Editing a nanobody against a halobacterial DUF433 protein

The target is a DUF433 domain-containing protein from Halobacteria: MSSPEVVRTPDVLDGEPRLAETDISVLEVWSYVRELEWSHTETACHLSVSEPQIRAAVDYCEANPEEIAAVQEARRDREAAMAADLDV

The starting nanobody, numbered sequentially rather than by an antibody scheme: QVQLVESGGGLVQAGDSLRLSCAASGRTAGLSAMAWFRQAPGKEREFVAAITLELGSTYYADSVRGRFTISKDNAKNTVNLRMNSLKSEDTAIYYCAAAPFYYYTTIASSDNYHYWGQGTQVTVSS

Co-folded model of the target and the binder:
């Protein structure tokens, strides 16, 4: 069986789902493909990965909407917490 | 796709204040962060300030902290840089930059930003 294309590791990107063997969050791929509507080819070239990896990240986000919403919430919470701590 | 236009540059005296604006147009709904960079003659481009577009979190280079303030307007398509207590060392071309995604560890890196304006000149005479 092939290795997973998307992985989560607690100490990498705060455990966010990412392309295996990279530090590229699936949310970064999503932002180019779905938010900015870049092609898979343009996105793969930009991020120096393969088109199958781009498809894997997009498919992961579409298949796991509750997990992705939780990841986005965790990102917002960490950002808000960092802003509050800067005055301390 | 996305166009950034800076405005508000000019010639001022040391100690003066100046306000730069950056208007984003085109496919802007996907942008997540905007920033200001500057480049003085003979120097490399350096980070000045960034703002996240959802939460409005701000980040500053040490050289400008306490003197410059980055803010965003209600549409999330315009960011401003208020520059107080200007010094001759602030003389540079100021560039607006924008990105669809950011990591906290790289928000001050020019490599994080994919869209760039043409720049506006700020000159501070002593």
């Amino acid at each position: 069986m092939s290795s997973p294309e998307v992985v989560r590791t607690p100490d990498v990107l705060d455990g966010e789902p990412r392309l295996a063997e990279t530090d590229i969050s699936v949310l970064e791929v999503w932002s180019y493909v779905r938010e900015l509507e870049w092609s898979h080819t343009e996105t793969a070239c930009h991020l120096s990965v393969s088109e199958p990896q781009i498809r894997a990240a997009v498919d992961y986000c579409e298949a796991n909407p509750e997990e992705i919403a939780a990841v986005q919430e965790a990102r917002r919470d960490r950002e808000a917490a960092m802003a509050a701590d800067l005055d301390v | 796709q996305v166009q950034l236009v800076e405005s508000g540059g000019g010639l001022v005296q040391a100690g003066d204040s100046l306000r730069l604006s950056c208007a984003a147009s085109g496919r802007t709904a996907g942008l997540s962060a905007m920033a200001w960079f500057r480049q003085a003659p003979g120097k490399e481009r350096e980070f000045v300030a960034a703002i996240t577009l959802e939460l409005g979190s701000t980040y500053y280079a040490d050289s400008v902290r306490g003197r410059f303030t980055i803010s965003k307007d209600n549409a999330k398509n315009t960011v401003n840089l208020r520059m107080n207590s200007l010094k001759s060392e602030d003389t540079a071309i100021y560039y607006c930059a924008a990105a669809p995604f950011y990591y906290y560890t790289t928000i001050a890196s020019s490599d994080n930003y994919h869209y760039w304006g043409q720049g506006t000149q700020v000159t501070v005479s002593s």

All structures and binding changes described here are computed predictions, not experimental observations.

The first design makes the edit Y115→R in the binder's CDR3, and the predicted outcome is better engagement of the target. The tyrosine lies against target L36, whereas the arginine finds no lasting partner. Nearby, binder H114 leaves target H46 for L36, and binder P100 picks up target S31. The gain may come from this resettling of the loop, since the arginine's own contacts do not explain it. This design becomes the running best.

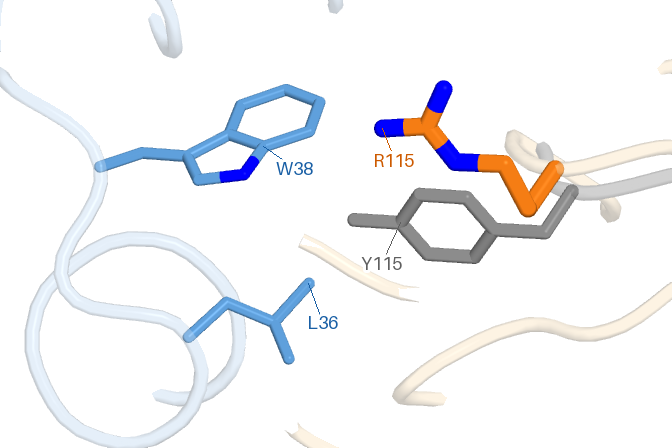
Y115→R beside target L36 and W38, with the old side chain gray, the new one orange and target residues blue. Each close-up shows one of several predicted models, with close polar atoms joined by dashes; the description keeps to bonds found in a majority of the models.

With S57→T in CDR2, the predicted affinity about equals that of the running best. Serine and threonine both touch target E79 and hydrogen-bond to it, so the extra methyl group seems to add nothing. S57 stays.

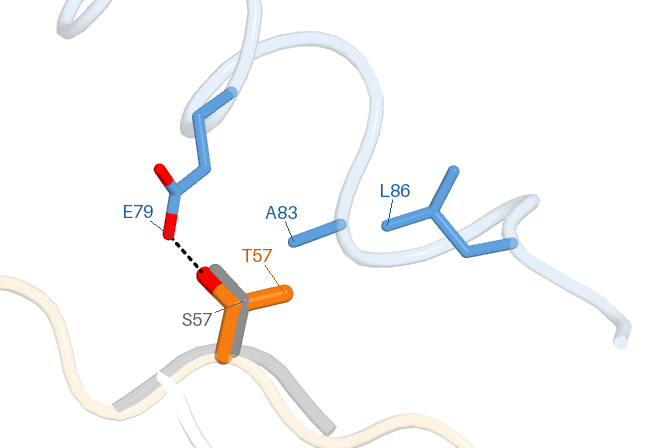
S57→T with target E79, A83 and L86.

Engineered into the running best, Y104→L in CDR3 tightens predicted binding. The tyrosine rests on target M82, and the leucine keeps that contact while also reaching target E79. A smaller, branched side chain may fit better between the methionine and the aliphatic stem of the glutamate. L104 is carried forward.

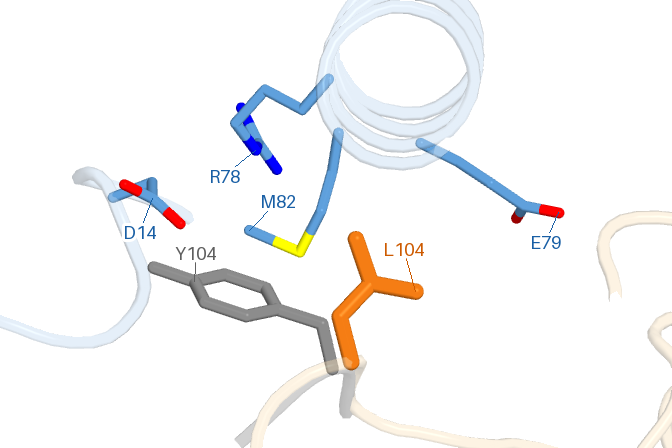
Y104→L among target D14, R78, E79 and M82.

According to the prediction, Y102→G in CDR3 makes the binder far worse at holding the target. The tyrosine leans on target E79 and hydrogen-bonds to it, while its backbone bonds to target R75. With glycine, the binder cannot be placed reliably, so there are no new contacts to read. Removing the side chain probably both empties the site and slackens the loop. Y102 stays.

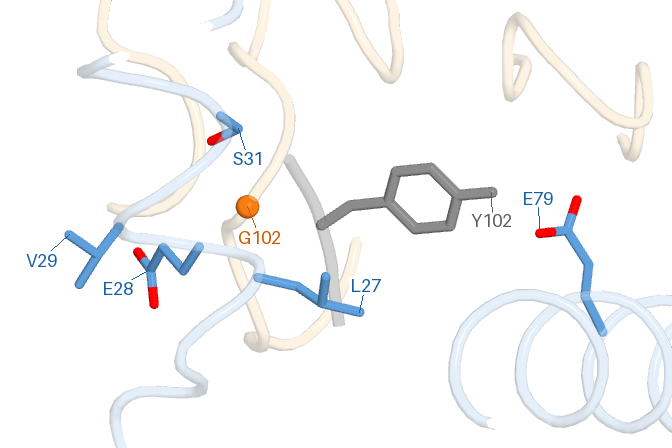
Y102→G, laid onto the earlier design's pose, with target L27, E28, V29, S31 and E79.

For F101→V, next door in CDR3, the computed outcome is a large loss of binding. The phenyl ring sits among target L27, E28, S31 and R75, bridging two helical stretches. The valine design yields no trustworthy arrangement of the complex, and a likely reason is that valine is too short to span that surface. The edit is dropped.

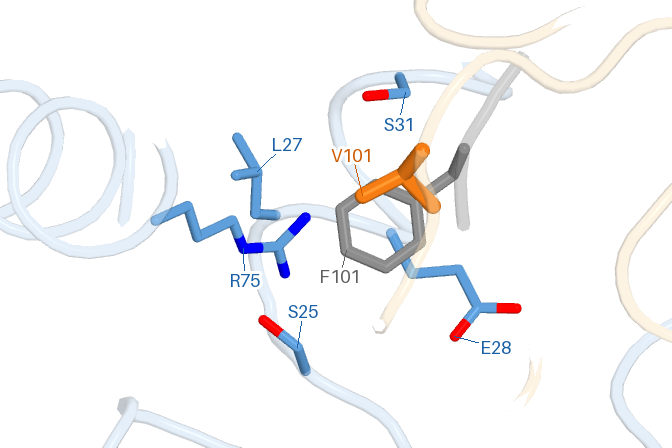
F101→V with target S25, L27, E28, S31 and R75.

The modelled affinity with Y102→N falls far behind that of the running best. Asparagine keeps the backbone hydrogen bond to target R75 but gives up both the bond and the packing with target E79. Binder F101 also loses target S31, and binder Y103 loses a hydrogen bond to the backbone of target D23. A short polar side chain apparently cannot stand in for the tyrosine, which stays.

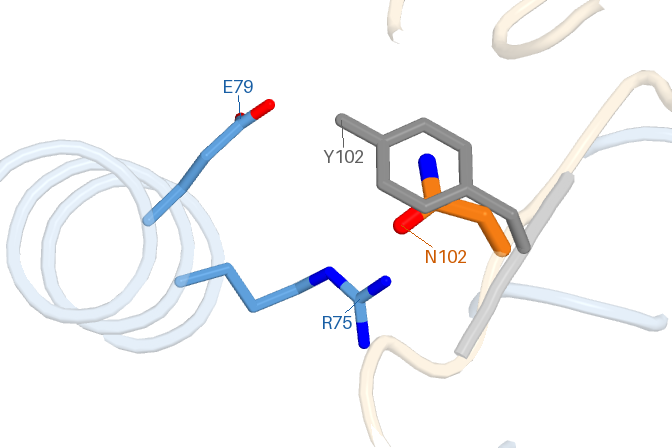
Y102→N with target R75 and E79.

Introduced together, R27→H in CDR1, E54→W in CDR2 and L104→W in CDR3 greatly loosen predicted binding. The binder loses the salt bridge from R27 to target E37, and the one from E54 to target R76 gives way to tryptophan packing. W104 keeps target M82 but not E79, against which binder Y102 also stops packing. New contacts elsewhere, such as binder L55 on target A80, do not compensate. Lost charge pairing is a plausible cause, but the blame cannot be assigned to any one edit, and none is kept.

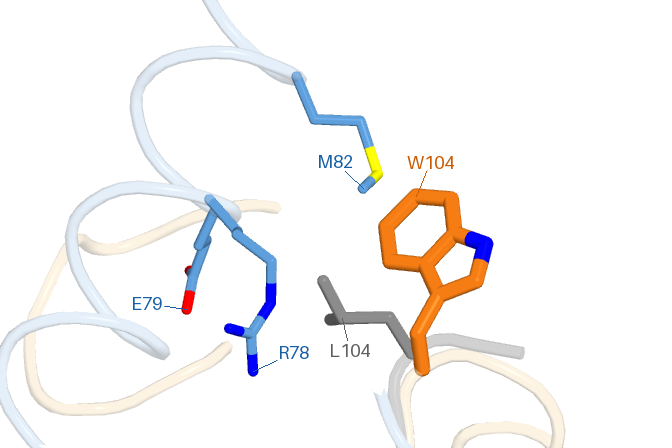
L104→W with target R78, E79 and M82.

The edit Y102→V is predicted to make the binder worse at holding the target. The backbone bond to target R75 survives, but the contacts with target E79 go, and binder F101 slips off target S31. The loss is milder than with glycine or asparagine, perhaps because valine supports the loop better: binder Y103 keeps the bond to target D23 that it loses with asparagine. Tyrosine remains in place.

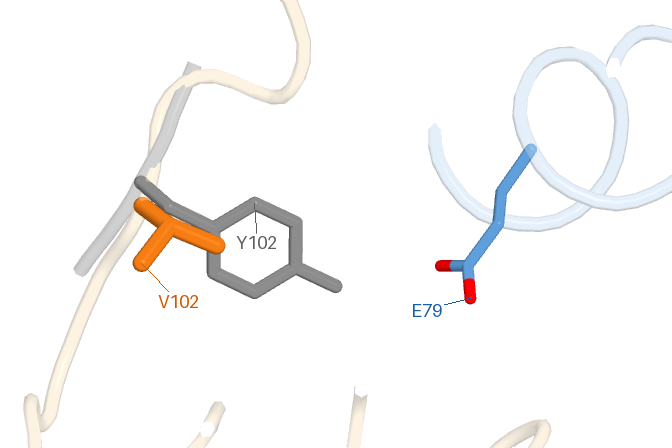
Y102→V with target E79.

The expected outcome of L55→M in CDR2 is essentially no change in binding. Both side chains lie along target R76 and E79. Methionine also reaches target A80, and binder L104 picks up target R78, but the added contact brings no evident benefit. L55 stays.

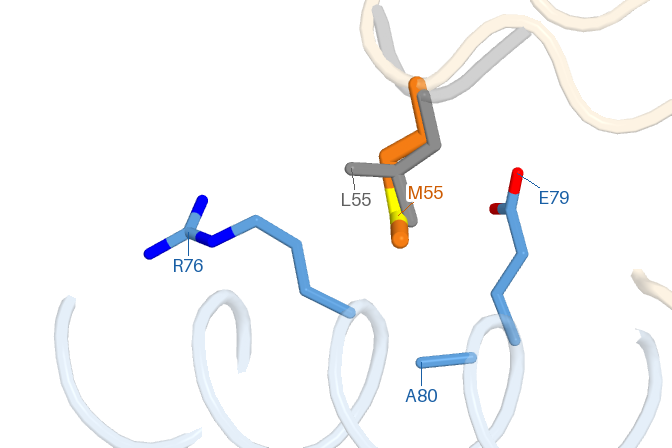
L55→M with target R76, E79 and A80.

With D111→S in CDR3, computed affinity is level with the running best. Neither residue has a persistent contact with the target, which probably explains why removing the charge matters so little. The edit is not kept.

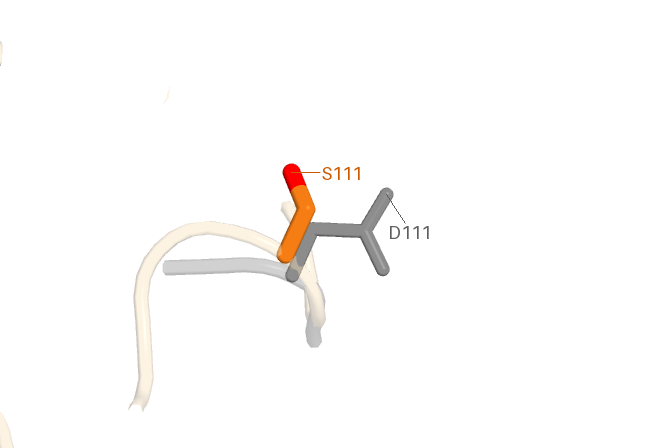
D111→S, with no target residue near enough to draw.

Built into the running best, L55→I and S57→G in CDR2 with H114→K in CDR3 roughly preserve predicted binding. Isoleucine covers target R76 and E79 as leucine does, while glycine loses the hydrogen bond to E79 and only grazes it. Lysine keeps the histidine's packing against target Y32, L36 and W38 and adds a hydrogen bond to target H46. Binder F101 and Y103 lose their contacts with target S31 and D23, respectively. Gains and losses may cancel, or each may be small. The running best is unchanged.

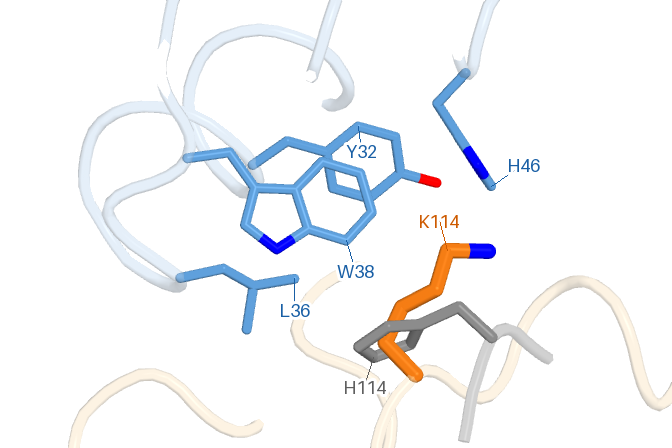
H114→K among target Y32, L36, W38 and H46.

By the prediction, Y59→S in CDR2 leaves the binder no better or worse at holding the target. The tyrosine's packing against target L86 is exchanged for a serine hydrogen bond to target D87. Binder S57 now touches L86, binder T58 pairs backbone to backbone with target A84, and binder L55 reaches target A80. This looks like an even trade along the target's C-terminal tail, and the running best stays as it is.

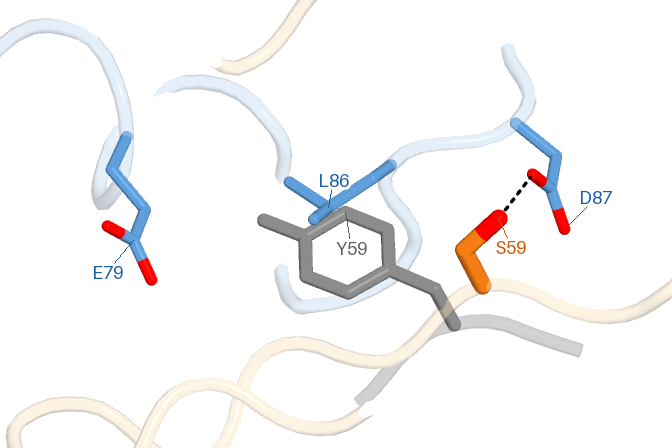
Y59→S with target E79, L86 and D87.

The next design combines Y59→S with P100→Y and R115→L in CDR3, and the predicted outcome is improved binding. S59 brings the same rearrangement along the tail as before. Where the proline touches target S31, Y32 and L36, Y100 lies on E35 and L36, and L115 adds a contact with L36 that the arginine lacks. Binder F101 and Y103 again let go of target S31 and D23. Since Y59→S alone is neutral, hydrophobic cover around target L36 is an attractive explanation, but the two CDR3 edits are not separated and could depend on S59. All three are carried forward.

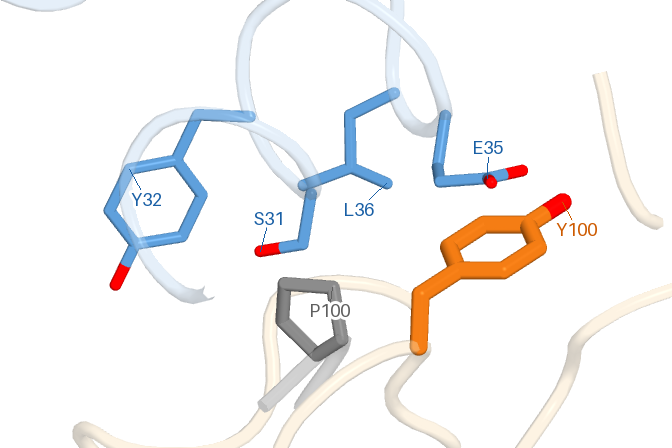
P100→Y with target S31, Y32, E35 and L36.

The predicted affinity with Y103→H in CDR3 trails the new running best by a wide margin. The tyrosine nestles against target L13, S25 and E28, hydrogen-bonding to E28 and to the backbone of S25. Histidine retains only L13, and binder H114 loses its hydrogen bond to target Y32. The shorter ring presumably cannot reach the partners of the tyrosine hydroxyl. Y103 stays.

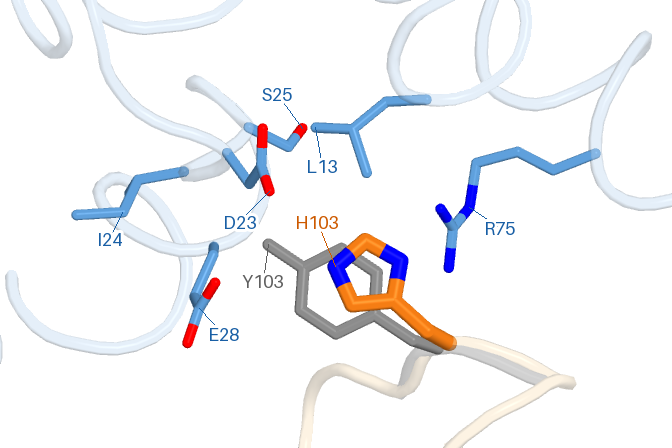
Y103→H among target L13, D23, I24, S25, E28 and R75.

Made together in CDR3, Y100→P, Y102→F and L104→Y sharply loosen modelled binding. Proline returns to target S31, Y32 and L36. Y104 trades the leucine's contacts with target E79 and L86 for R78, M82 and a hydrogen bond to D14. F102 keeps the backbone bond to target R75 but loses E79 altogether. Binder L115 also leaves target L36, and binder H114 no longer bonds to target Y32. The missing hydroxyl at position 102 is a suspect, but two earlier edits are reversed at the same time, so its share is unknown. None of the three is kept.

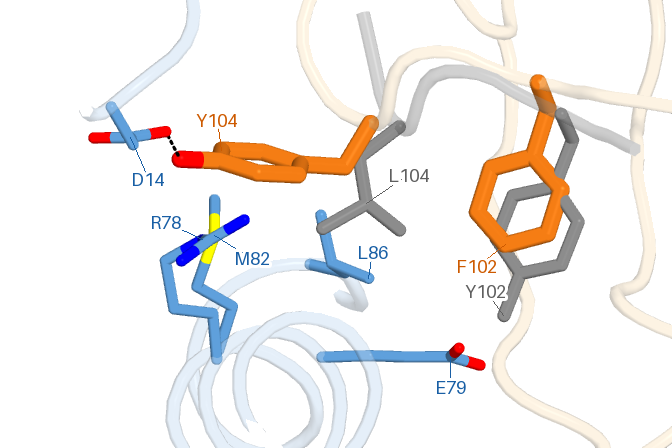
L104→Y and Y102→F with target D14, R78, E79, M82 and L86.

According to the prediction, T52→V in CDR2 makes the binder much worse at holding the target. Valine has nearly the shape of threonine and still touches target E79, but cannot hydrogen-bond to it. Binder S57 also loses E79, and binder T58 loses its backbone pairing with target A84. This suggests that the threonine hydroxyl both satisfies the carboxylate and helps position the rest of CDR2. T52 stays.

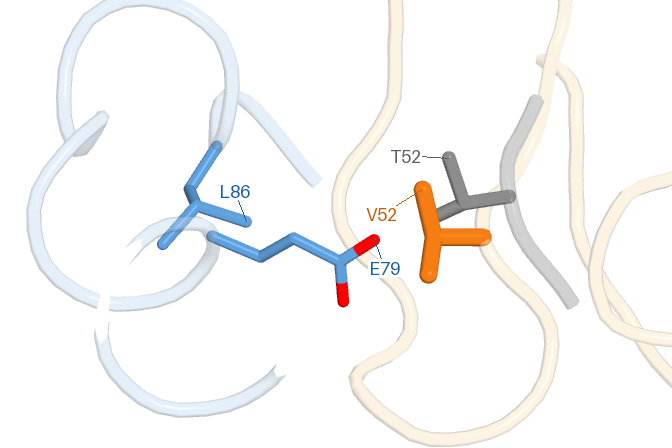
T52→V with target E79 and L86.

For T52→R, the computed outcome is a large loss of binding. Arginine could in principle replace the threonine's hydrogen bond to target E79 with a salt bridge, but no dependable binding geometry emerges. It is probably too long for the site, which, taken with the valine result, seems to need both small size and a hydroxyl. The edit is dropped.

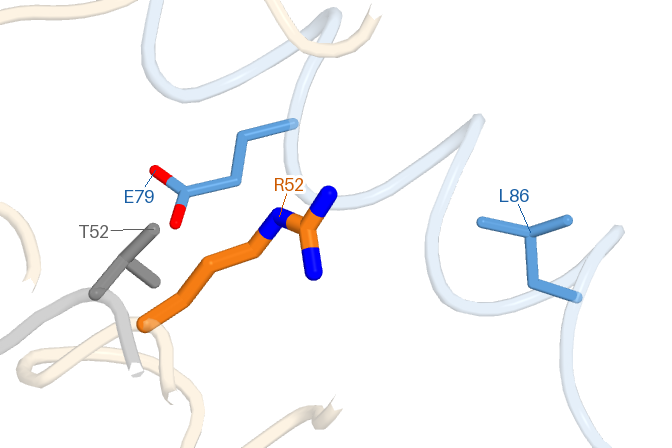
T52→R with target E79 and L86.

The best design overall carries Y59→S, P100→Y, Y104→L and Y115→L, the last by way of arginine. Its interface is modelled with confidence, and it is predicted to bind far better than the starting nanobody.

Its sequence is: QVQLVESGGGLVQAGDSLRLSCAASGRTAGLSAMAWFRQAPGKEREFVAAITLELGSTSYADSVRGRFTISKDNAKNTVNLRMNSLKSEDTAIYYCAAAYFYYLTTIASSDNYHLWGQGTQVTVSS

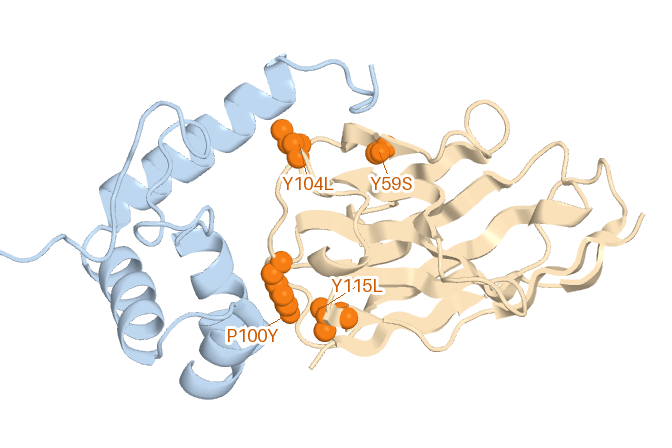
The final complex, with the target pale blue, the binder pale orange and side chains that differ from the start as orange spheres.

The predictions favor a binder built around target E79 and the neighboring surface at target S25 to E28. In CDR3, that means a large hydrophobic ring at F101 against target L27, E28 and R75, a tyrosine at 102 to bond with E79, and another at 103 to reach E28 and the S25 backbone. In CDR2, they favor a small hydroxyl-bearing residue at 52, also directed at E79.

Around this core, leucine is preferred to tyrosine at binder position 104. Binder Y100 and L115 on target L36, with S59 toward target D87, are favored as a set. Binder positions 55, 57, 111 and 114 appear tolerant of the edits tried, though 114 changes only in combination. The predictions argue against shrinking the aromatics at 101 to 103, removing the hydroxyl or adding bulk at 52 and, less certainly, giving up the salt bridges of binder R27 and E54.